# Reading a nanobody interface, swap by swap

The target, a phage protein or one domain of it: MTDDICLHKSNLNSIFKVLSEIVTTGKRYRIKITEWRDLRTIPMNKTWRMWMETTGEWLRARGVVIDIKNGVGEIVLSKPITNEETHEYFVGHWLGRNENGEREETSKMDKARMLYMMEKHEQWCIEKGIPIIIPRNSEYMSLKRKQEE

The starting binder, a 125-residue nanobody: QVQLVESGGGLVQTGGSLRLSCAASGRTFSRYSMGWFRQAPGKEREFVSSIEKDGTIKFYANSVKGRFTISRDNAKNTVYLQMNSLKAEDTAVYYCAAAREGVPLARLESEFAYWGQGTQVTVSS

Here is the predicted structure of the unmutated complex.
């Protein structure tokens, strides 16, 4: 991202000059400082979340709904599927559920299992015409290339 | 194998309602996503609706959304299609189908492995 400034000892004076000029405008500004991260690699879990947003939107546009049931199993609401429910469904679908019906947590998943799940979902999206995006600077793309070598 | 038998078809006036049932016989009905297709005379068979194994996620063709409701009762090995506000263009043979295992959100004809013989629905003005 070219809009961020990487604060470093070597550019401190330059940043001070920019801030000094800005304060002379008479406007108040908000500055947010976060730890700098290399933007070359997007983690697989973040790519997966992007895919769940795209997939969820696609499903809602095509009339996919989910029923909410009460404690005795009666349907009390039928609503469009959310991105979180889409995530829950596809993690459980691709990787299975335990005996309690619980799916595996993606934030704690080993990389081989996550890659398998993401490859399955990518293939399904291709078959359905769902326009997921694979960032060129993503961990997913890097690991796929290694498998192909 | 799964055998599927549809019932509940018939003649109904425009604006009326019908409820189709599909009784499944087989060992693992609860393992299958289920769907309804229909075929009007001279037309290709088209997707109507599907329901996932646990009954919570449903898929509807745009032409029936808001008018048709799919449901299932795994204890009775039965899937239902409640058809309301029927129109002449809903006239068709309605087929119940069970999806191939491992296919998420099935809606394409090729994604379904087992088919019923169909039940006629006729909507007259």
């Amino acid at each position: 991202m070219t809009d961020d400034i990487c604060l470093h000892k070597s550019n401190l004076n330059s940043i001070f000059k920019v801030l000094s000029e800005i304060v002379t405008t008479g406007k108040r500004y908000r500055i947010k400082i976060t730890e700098w991260r290399d933007l070359r690699t997007i983690p697989m879990n973040k790519t997966w979340r992007m895919w769940m947003e795209t997939t969820g939107e696609w499903l809602r546009a095509r009339g996919v709904v989910i029923d909410i049931k009460n404690g005795v199993g009666e349907i009390v609401l039928s609503k469009p599927i959310t991105n979180e429910e889409t995530h829950e469904y596809f993690v459980g679908h691709w990787l299975g559920r335990n005996e309690n019906g619980e799916r595996e947590e993606t934030s704690k998943m080993d990389k081989a299992r996550m890659l398998y799940m993401m490859e399955k979902h990518e293939q399904w999206c291709i078959e359905k015409g769902i326009p997921i995006i694979i960032p060129r600077n993503s961990e997913y793309m890097s690991l796929k290339r290694k498998q192909e070598e | 194998q799964v055998q599927l038998v549809e019932s509940g078809g018939g003649l109904v006036q425009t604006g009326g309602s019908l409820r189709l049932s599909c009784a499944a016989s087989g060992r693992t009905f609860s393992r299958y996503s289920m769907g309804w297709f229909r075929q009007a005379p001279g037309k290709e068979r088209e997707f109507v609706s599907s329901i996932e194994k646990d009954g919570t996620i449903k898929f509807y063709a745009n032409s029936v959304k808001g008018r048709f409701t799919i449901s299932r009762d795994n204890a009775k090995n039965t899937v239902y299609l409640q058809m309301n506000s029927l129109k002449a263009e809903d006239t068709a043979v309605y087929y119940c189908a069970a999806a191939r295992e491992g296919v998420p959100l099935a809606r394409l004809e090729s994604e379904f492995a087992y088919w019923g013989q169909g039940t006629q629905v006729t909507v007259s003005s």

The site combines a largely hydrophobic helical patch, including target L59, Y89, F90, H93, W94 and W124, with a strand running from V64 to D67. The binder's CDR3 loop rests on the helices, while CDR2 pairs with the strand. Numbering is sequential along each chain, with no antibody scheme applied.

Every structure and outcome here is computed, and nothing is measured in a lab. Each mutant is built from and compared with the reference, the best design so far.

## CDR3 and the helical patch

Does G102S with P104V sacrifice binding strength?

Prediction: Yes, a great deal. In the reference, binder G102 hydrogen-bonds through its backbone to target H93, and P104 nestles among target Y89, F90, H93, W94 and W124. The mutant has no reliable placement. Glycine and proline both have unusual backbone preferences, so either swap could distort the loop.

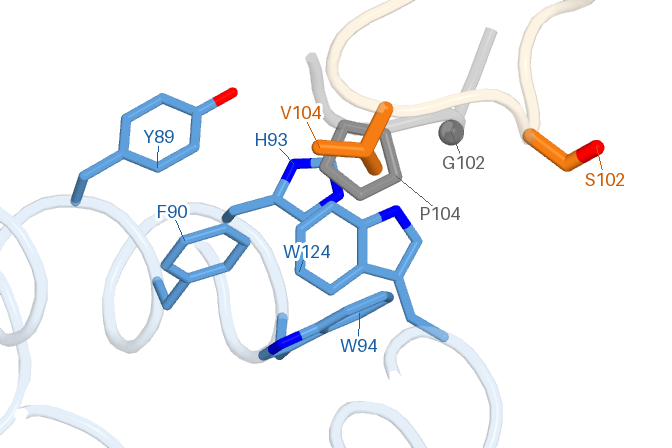
G102S and P104V beside target Y89, F90, H93, W94 and W124, with old side chains gray, new ones orange and target residues blue. Only one of the repeated predictions is pictured each time, with dashes for its possible hydrogen bonds; the description keeps to bonds found in a majority of the models.

We want a binder at least as good as the reference. Does I57Y with L105F clear that bar?

Prediction: Yes, and surpasses it. Binder Y57 keeps isoleucine's contacts with target I66 and Y89, reaches I81 and hydrogen-bonds to the E85 backbone. Binder F105 still meets target L59, Y89 and F90, trading W124 and a backbone hydrogen bond to Y89 for V64. Binder T56 loses its backbone bond to target D67. The larger rings plausibly fill the site better, though their contributions are not separated here. This mutant becomes the reference.

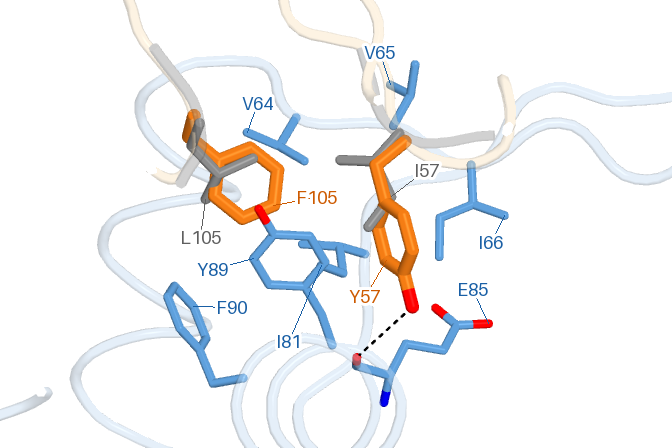
I57Y and L105F beside target V64, I66, I81, E85, Y89 and F90.

What impact does F105A have on binding strength?

Prediction: It decreases sharply. The binder's ring lies against target L59, V64, Y89 and F90, and with alanine there is no dependable docking. A methyl group probably leaves too much of this hydrophobic surface uncovered.

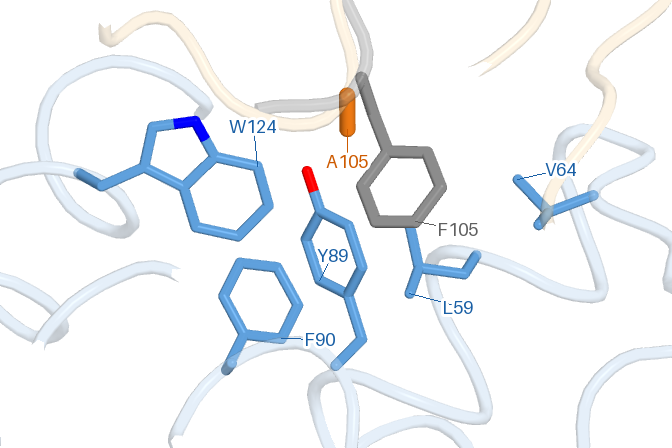
F105A, laid onto the reference pose, beside target L59, V64, Y89, F90 and W124.

What is the expected binding outcome of V103I with P104E?

Prediction: Probably much diminished binding, with no trustworthy pose. Binder V103 only grazes target H93, whereas P104 sits in the aromatic cluster. Burying a charge there is the likelier problem, although the swaps are not tested apart.

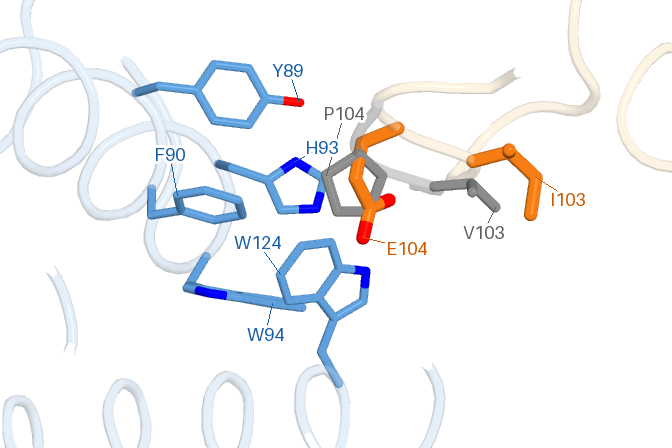
V103I and P104E beside target Y89, F90, H93, W94 and W124.

What does F105L do to the interaction?

Prediction: It loosens it. Leucine keeps target L59, Y89 and F90 and regains the backbone bond to Y89, but gives up V64. With binder Y57 unchanged, this isolates a benefit of phenylalanine, presumably its broader nonpolar surface.

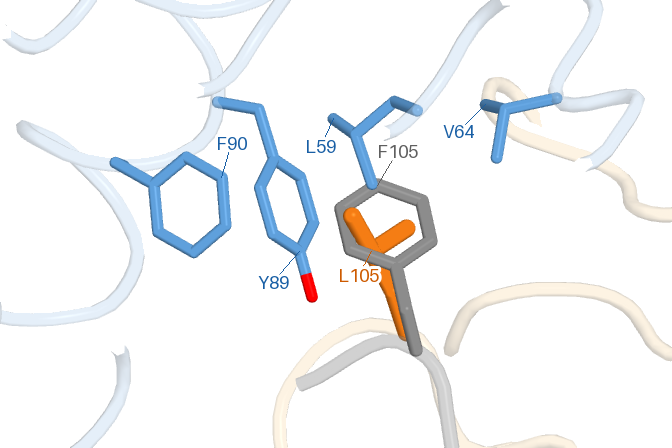
F105L beside target L59, V64, Y89 and F90.

## CDR2, the strand and their neighbours

Does K58T sacrifice binding strength?

Prediction: No, strength is roughly preserved. Binder K58 makes a backbone bond to target V65 and a salt bridge to D67, while threonine hydrogen-bonds to target K69 instead. The binder shifts: Y57 leaves target I81 and E85, and F59 leaves target R62, but E52 gains a hydrogen bond to target H93 and D54 a salt bridge to target R97. Gains and losses seem to cancel, and the reference keeps K58.

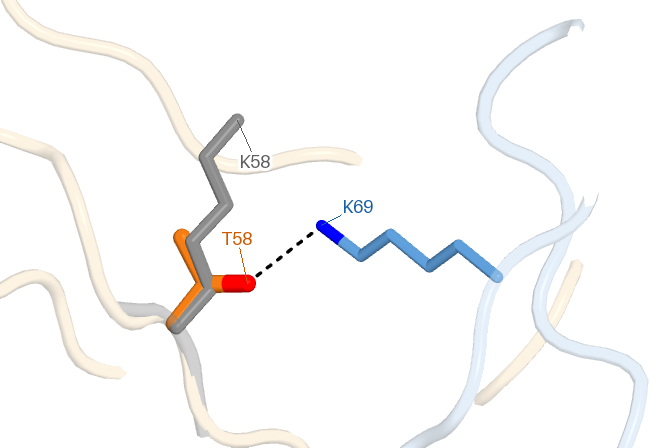
K58T beside target K69, with the old binder laid onto the new pose.

Does the E52D, G102A and F105H mutant at least match the reference?

Prediction: No, it falls far short and cannot be placed reliably. The swaps shorten the binder's E52, which hydrogen-bonds to target Y89, add a methyl where G102 meets target H93, and put a polar ring against target L59 and F90. Any of them could contribute.

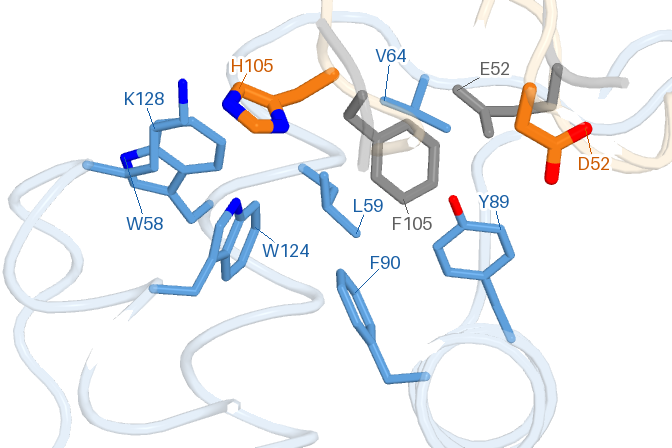
E52D and F105H beside target L59, V64, Y89 and F90.

How does T56S affect binding strength?

Prediction: It is essentially unaffected. Binder T56 only brushes target V65, I66 and D67, and serine forms a backbone bond with D67. The lost methyl apparently does little at this edge. The reference stays.

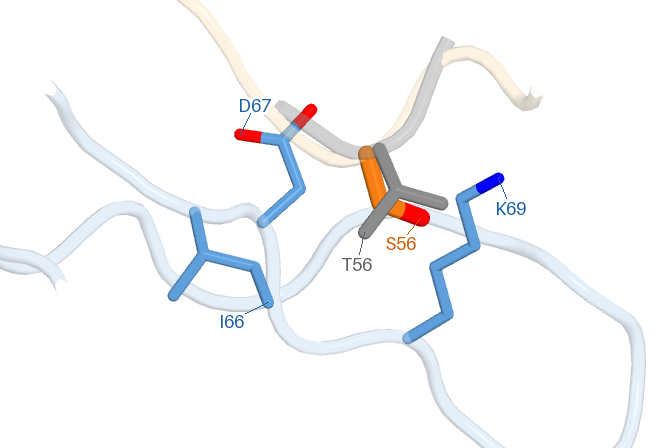
T56S beside target I66, D67 and K69.

What binding outcome should we expect from Y57I with A113D?

Prediction: Probably diminished binding. Isoleucine keeps target I66 and Y89 but loses I81 and the E85 hydrogen bond. This happens even as binder T56 regains its bond to target D67 and F105 reaches target W124. Binder position 113 has no lasting contact either way, so the tyrosine is the more visible loss, but the new charge could act indirectly.

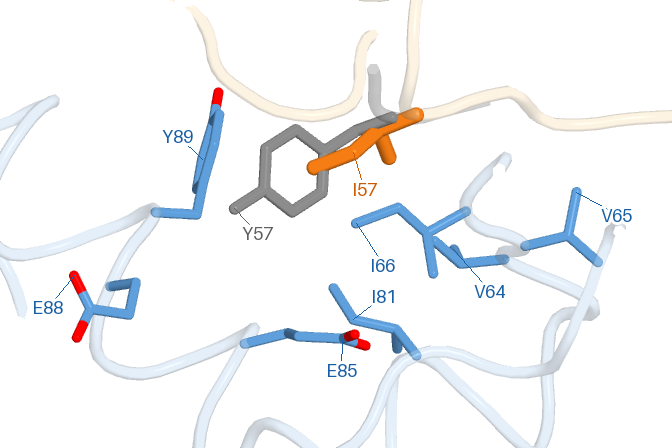
Y57I beside target I66, I81, E85 and Y89.

## The two loops around target Y89

What do V103I and P104V together do to the interaction?

Prediction: They loosen it. Binder I103 drifts from target H93, and V104 keeps only H93 and W124 from proline's aromatic cluster. New contacts, from binder T56 to target I66 and from F105 to target W124 and K128, do not compensate. Proline's compact ring seems the better fit. Since a pose survives here, P104V alone may not explain the larger loss seen with G102S.

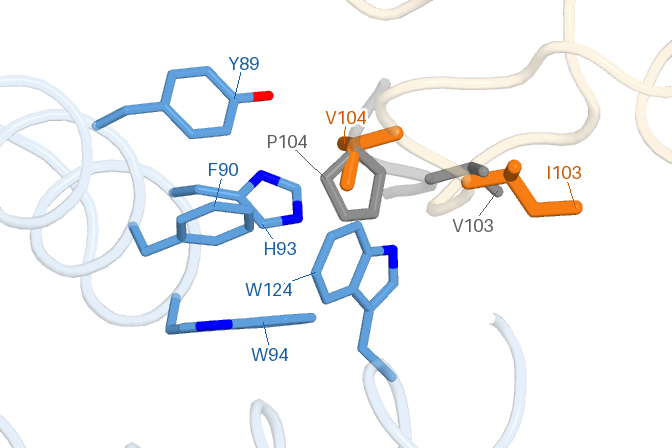
V103I and P104V beside target Y89, F90, H93, W94 and W124.

Do T56I, Y57W and V103I together sacrifice binding strength?

Prediction: Yes, heavily, and no convincing complex forms. Binder T56 and V103 are peripheral, while Y57 lies against target I66, I81 and Y89. Tryptophan may be too bulky there, but it is not tested alone.

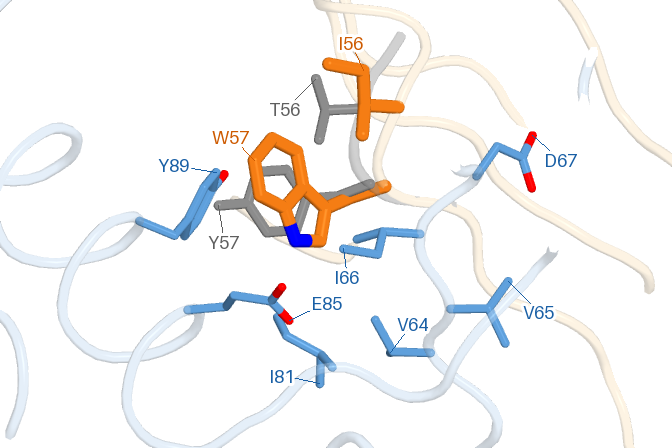
T56I and Y57W beside target I66, D67, I81, E85 and Y89.

Is T56I with Y57H at least as good as the reference?

Prediction: Yes, it about matches it. Binder H57 retains target I66 and Y89 without reaching I81 or E85. Binder I56 now leans on target I66 and D67 and bonds to the D67 backbone, perhaps making up the difference. Tyrosine's extra contacts thus look replaceable, though the reference stays.

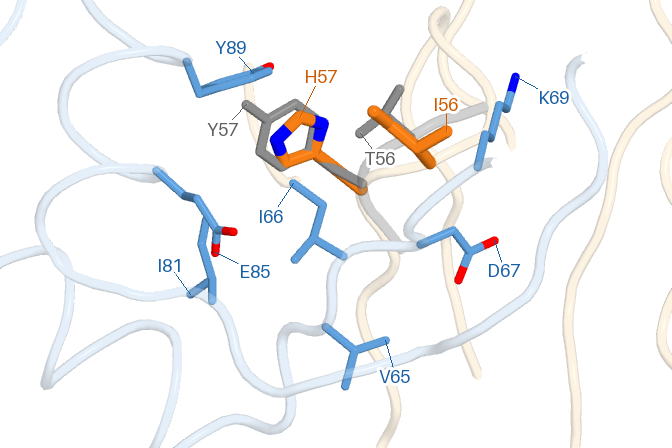
T56I and Y57H beside target I66, D67, I81, E85 and Y89.

What is the impact of Y57N, F59L and P104T on binding strength?

Prediction: It drops steeply, leaving no reliable pose. The binder loses rings that meet target I66 and Y89 (Y57), R62 and V64 (F59), and the aromatic cluster (P104). Smaller or more polar replacements probably cover these surfaces poorly, and no single swap can be blamed.

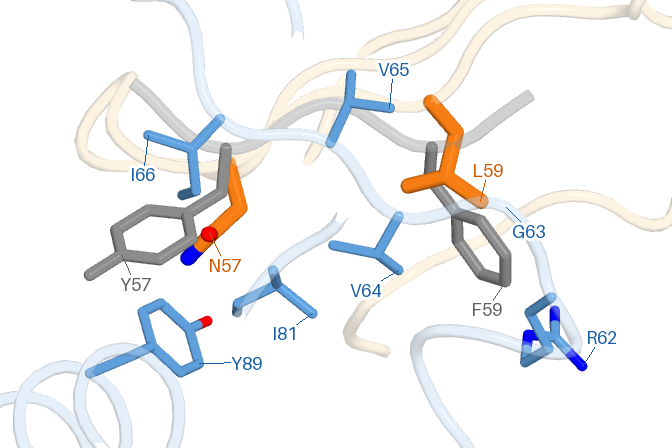
Y57N and F59L beside target R62, V64, I66, I81 and Y89.

What is the expected outcome of E52Q, Y57Q and F105V?

Prediction: Probably far weaker binding, with the docking left uncertain. All three original binder residues touch target Y89. The swaps remove a charge and two aromatic rings, plausibly stripping away much of what holds that tyrosine.

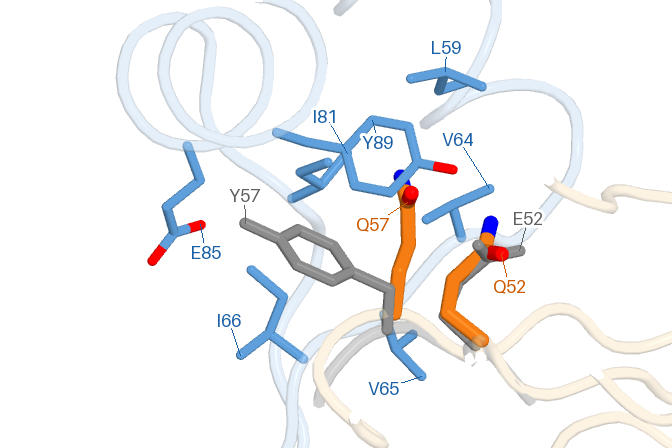
E52Q and Y57Q, laid onto the reference pose, beside target L59, I66, I81, E85 and Y89.

## CDR3 from the core to the charged rim

What does L108E do to the interaction?

Prediction: It tightens it. Neither leucine nor glutamate at binder position 108 touches the target consistently, so contacts do not explain the gain. Longer-range attraction to the target's positive residues is one possibility. E108 joins the reference.

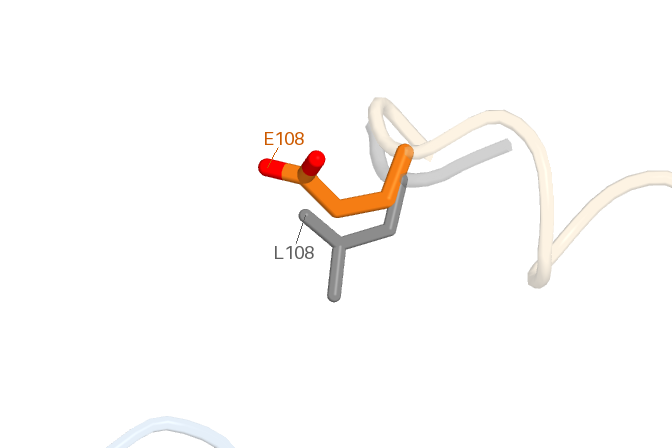
L108E, with no target residue close enough to be drawn.

Do D54N, R107T and E111D together sacrifice binding strength?

Prediction: No, strength improves. Binder T107 settles against target V64, where arginine has no stable contact. Binder D111 keeps the salt bridge to target K128, and position 54 stays off the target. As the pose shifts, binder F47 meets target V64, F59 meets target I66, and K58 bonds to the target D67 backbone, while Y57 leaves target I66, I81 and E85. The new fit along the strand may explain the gain, which belongs to the swaps as a set. All three enter the reference.

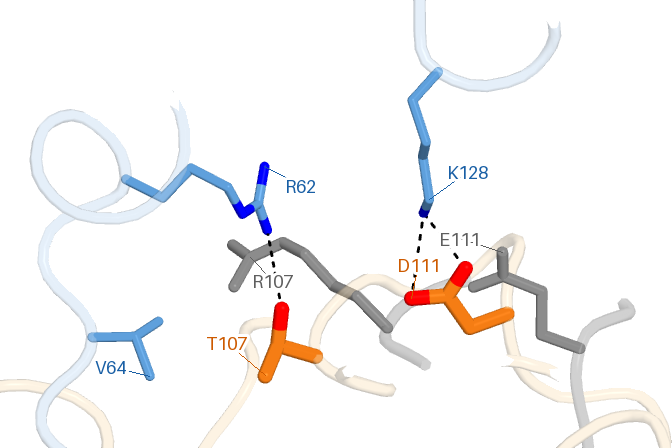
R107T and E111D beside target R62, V64 and K128.

Does the Y57I, V103S and F105E mutant reach the reference's standard?

Prediction: No, it falls far below, without a credible pose. Binder Y57 now touches only target Y89, V103 skims target H93, and F105 lies against target L59, I66 and Y89. A carboxylate in that hydrophobic spot is the leading suspect, though the other swaps may add to the loss.

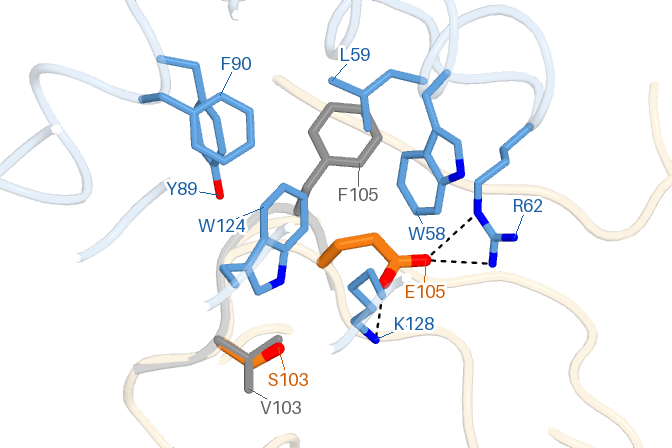
V103S and F105E beside target W58, L59, R62, Y89, F90 and W124.

How do E52D and F105L together affect binding strength?

Prediction: It decreases greatly. Binder D52 loses glutamate's hydrogen bond and packing with target Y89, presumably for lack of reach. Binder L105 keeps target L59 and Y89 but trades I66 for F90. The strand contacts newly made by binder F47, K58 and F59 give way to ones resembling the starting design's. F105L alone costs less in an earlier reference, which suggests that the shorter acid hurts too.

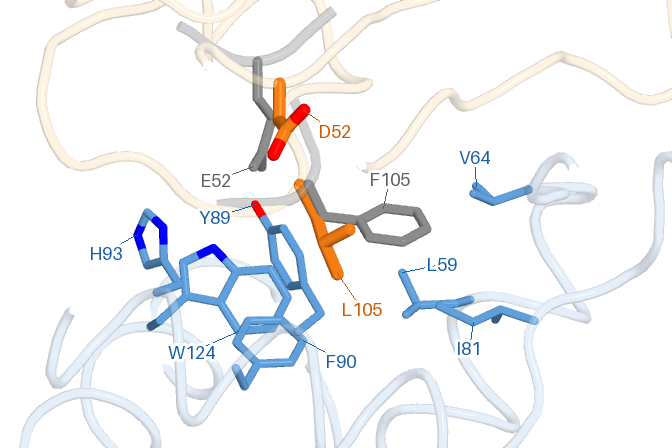
E52D and F105L beside target L59, V64, Y89, F90 and H93.

## The whole interface

The best design overall carries D54N, I57Y, L105F, R107T, L108E and E111D: QVQLVESGGGLVQTGGSLRLSCAASGRTFSRYSMGWFRQAPGKEREFVSSIEKNGTYKFYANSVKGRFTISRDNAKNTVYLQMNSLKAEDTAVYYCAAAREGVPFATEESDFAYWGQGTQVTVSS

It is predicted to bind far better than the start, with a confidently modelled interface. In this complex, binder E108 forms salt bridges with target R62 and K128, and the framework joins in, with Y60 and N62 bonding to the backbone of target V65 and G63.

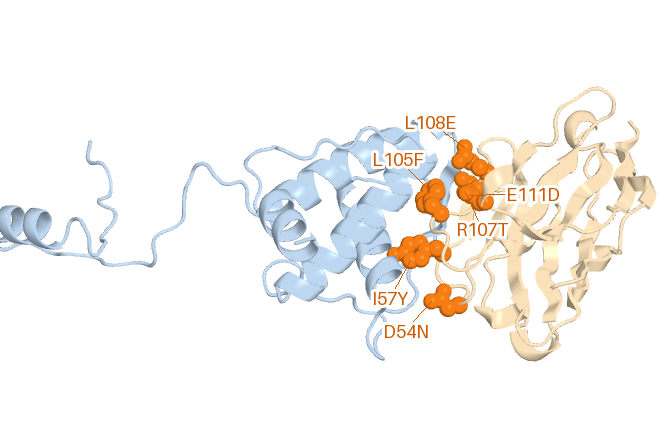
The whole final complex, target pale blue and binder pale orange, with side chains that differ from the start as orange spheres.

The predictions favor a binder that surrounds target Y89 and covers the hydrophobic patch beside it. At binder position 105 they prefer phenylalanine to leucine, and every mutant with a smaller or polar residue there fares much worse. They also favor keeping P104 in the aromatic cluster, G102 beside target H93, and the full reach of E52 to target Y89, although those positions change only in combination with others.

Along the strand, the predictions favor backbone pairing and nonpolar cover for target V64 and I66, supplied by binder F47, F59, F105 and T107. Tyrosine suits binder position 57, with histidine tolerated alongside I56, while positions 56 and 58 allow some variation. At the rim, they favor acids at binder positions 108 and 111, facing target R62 and K128. They argue against shrinking the central side chains or putting charge into the hydrophobic core.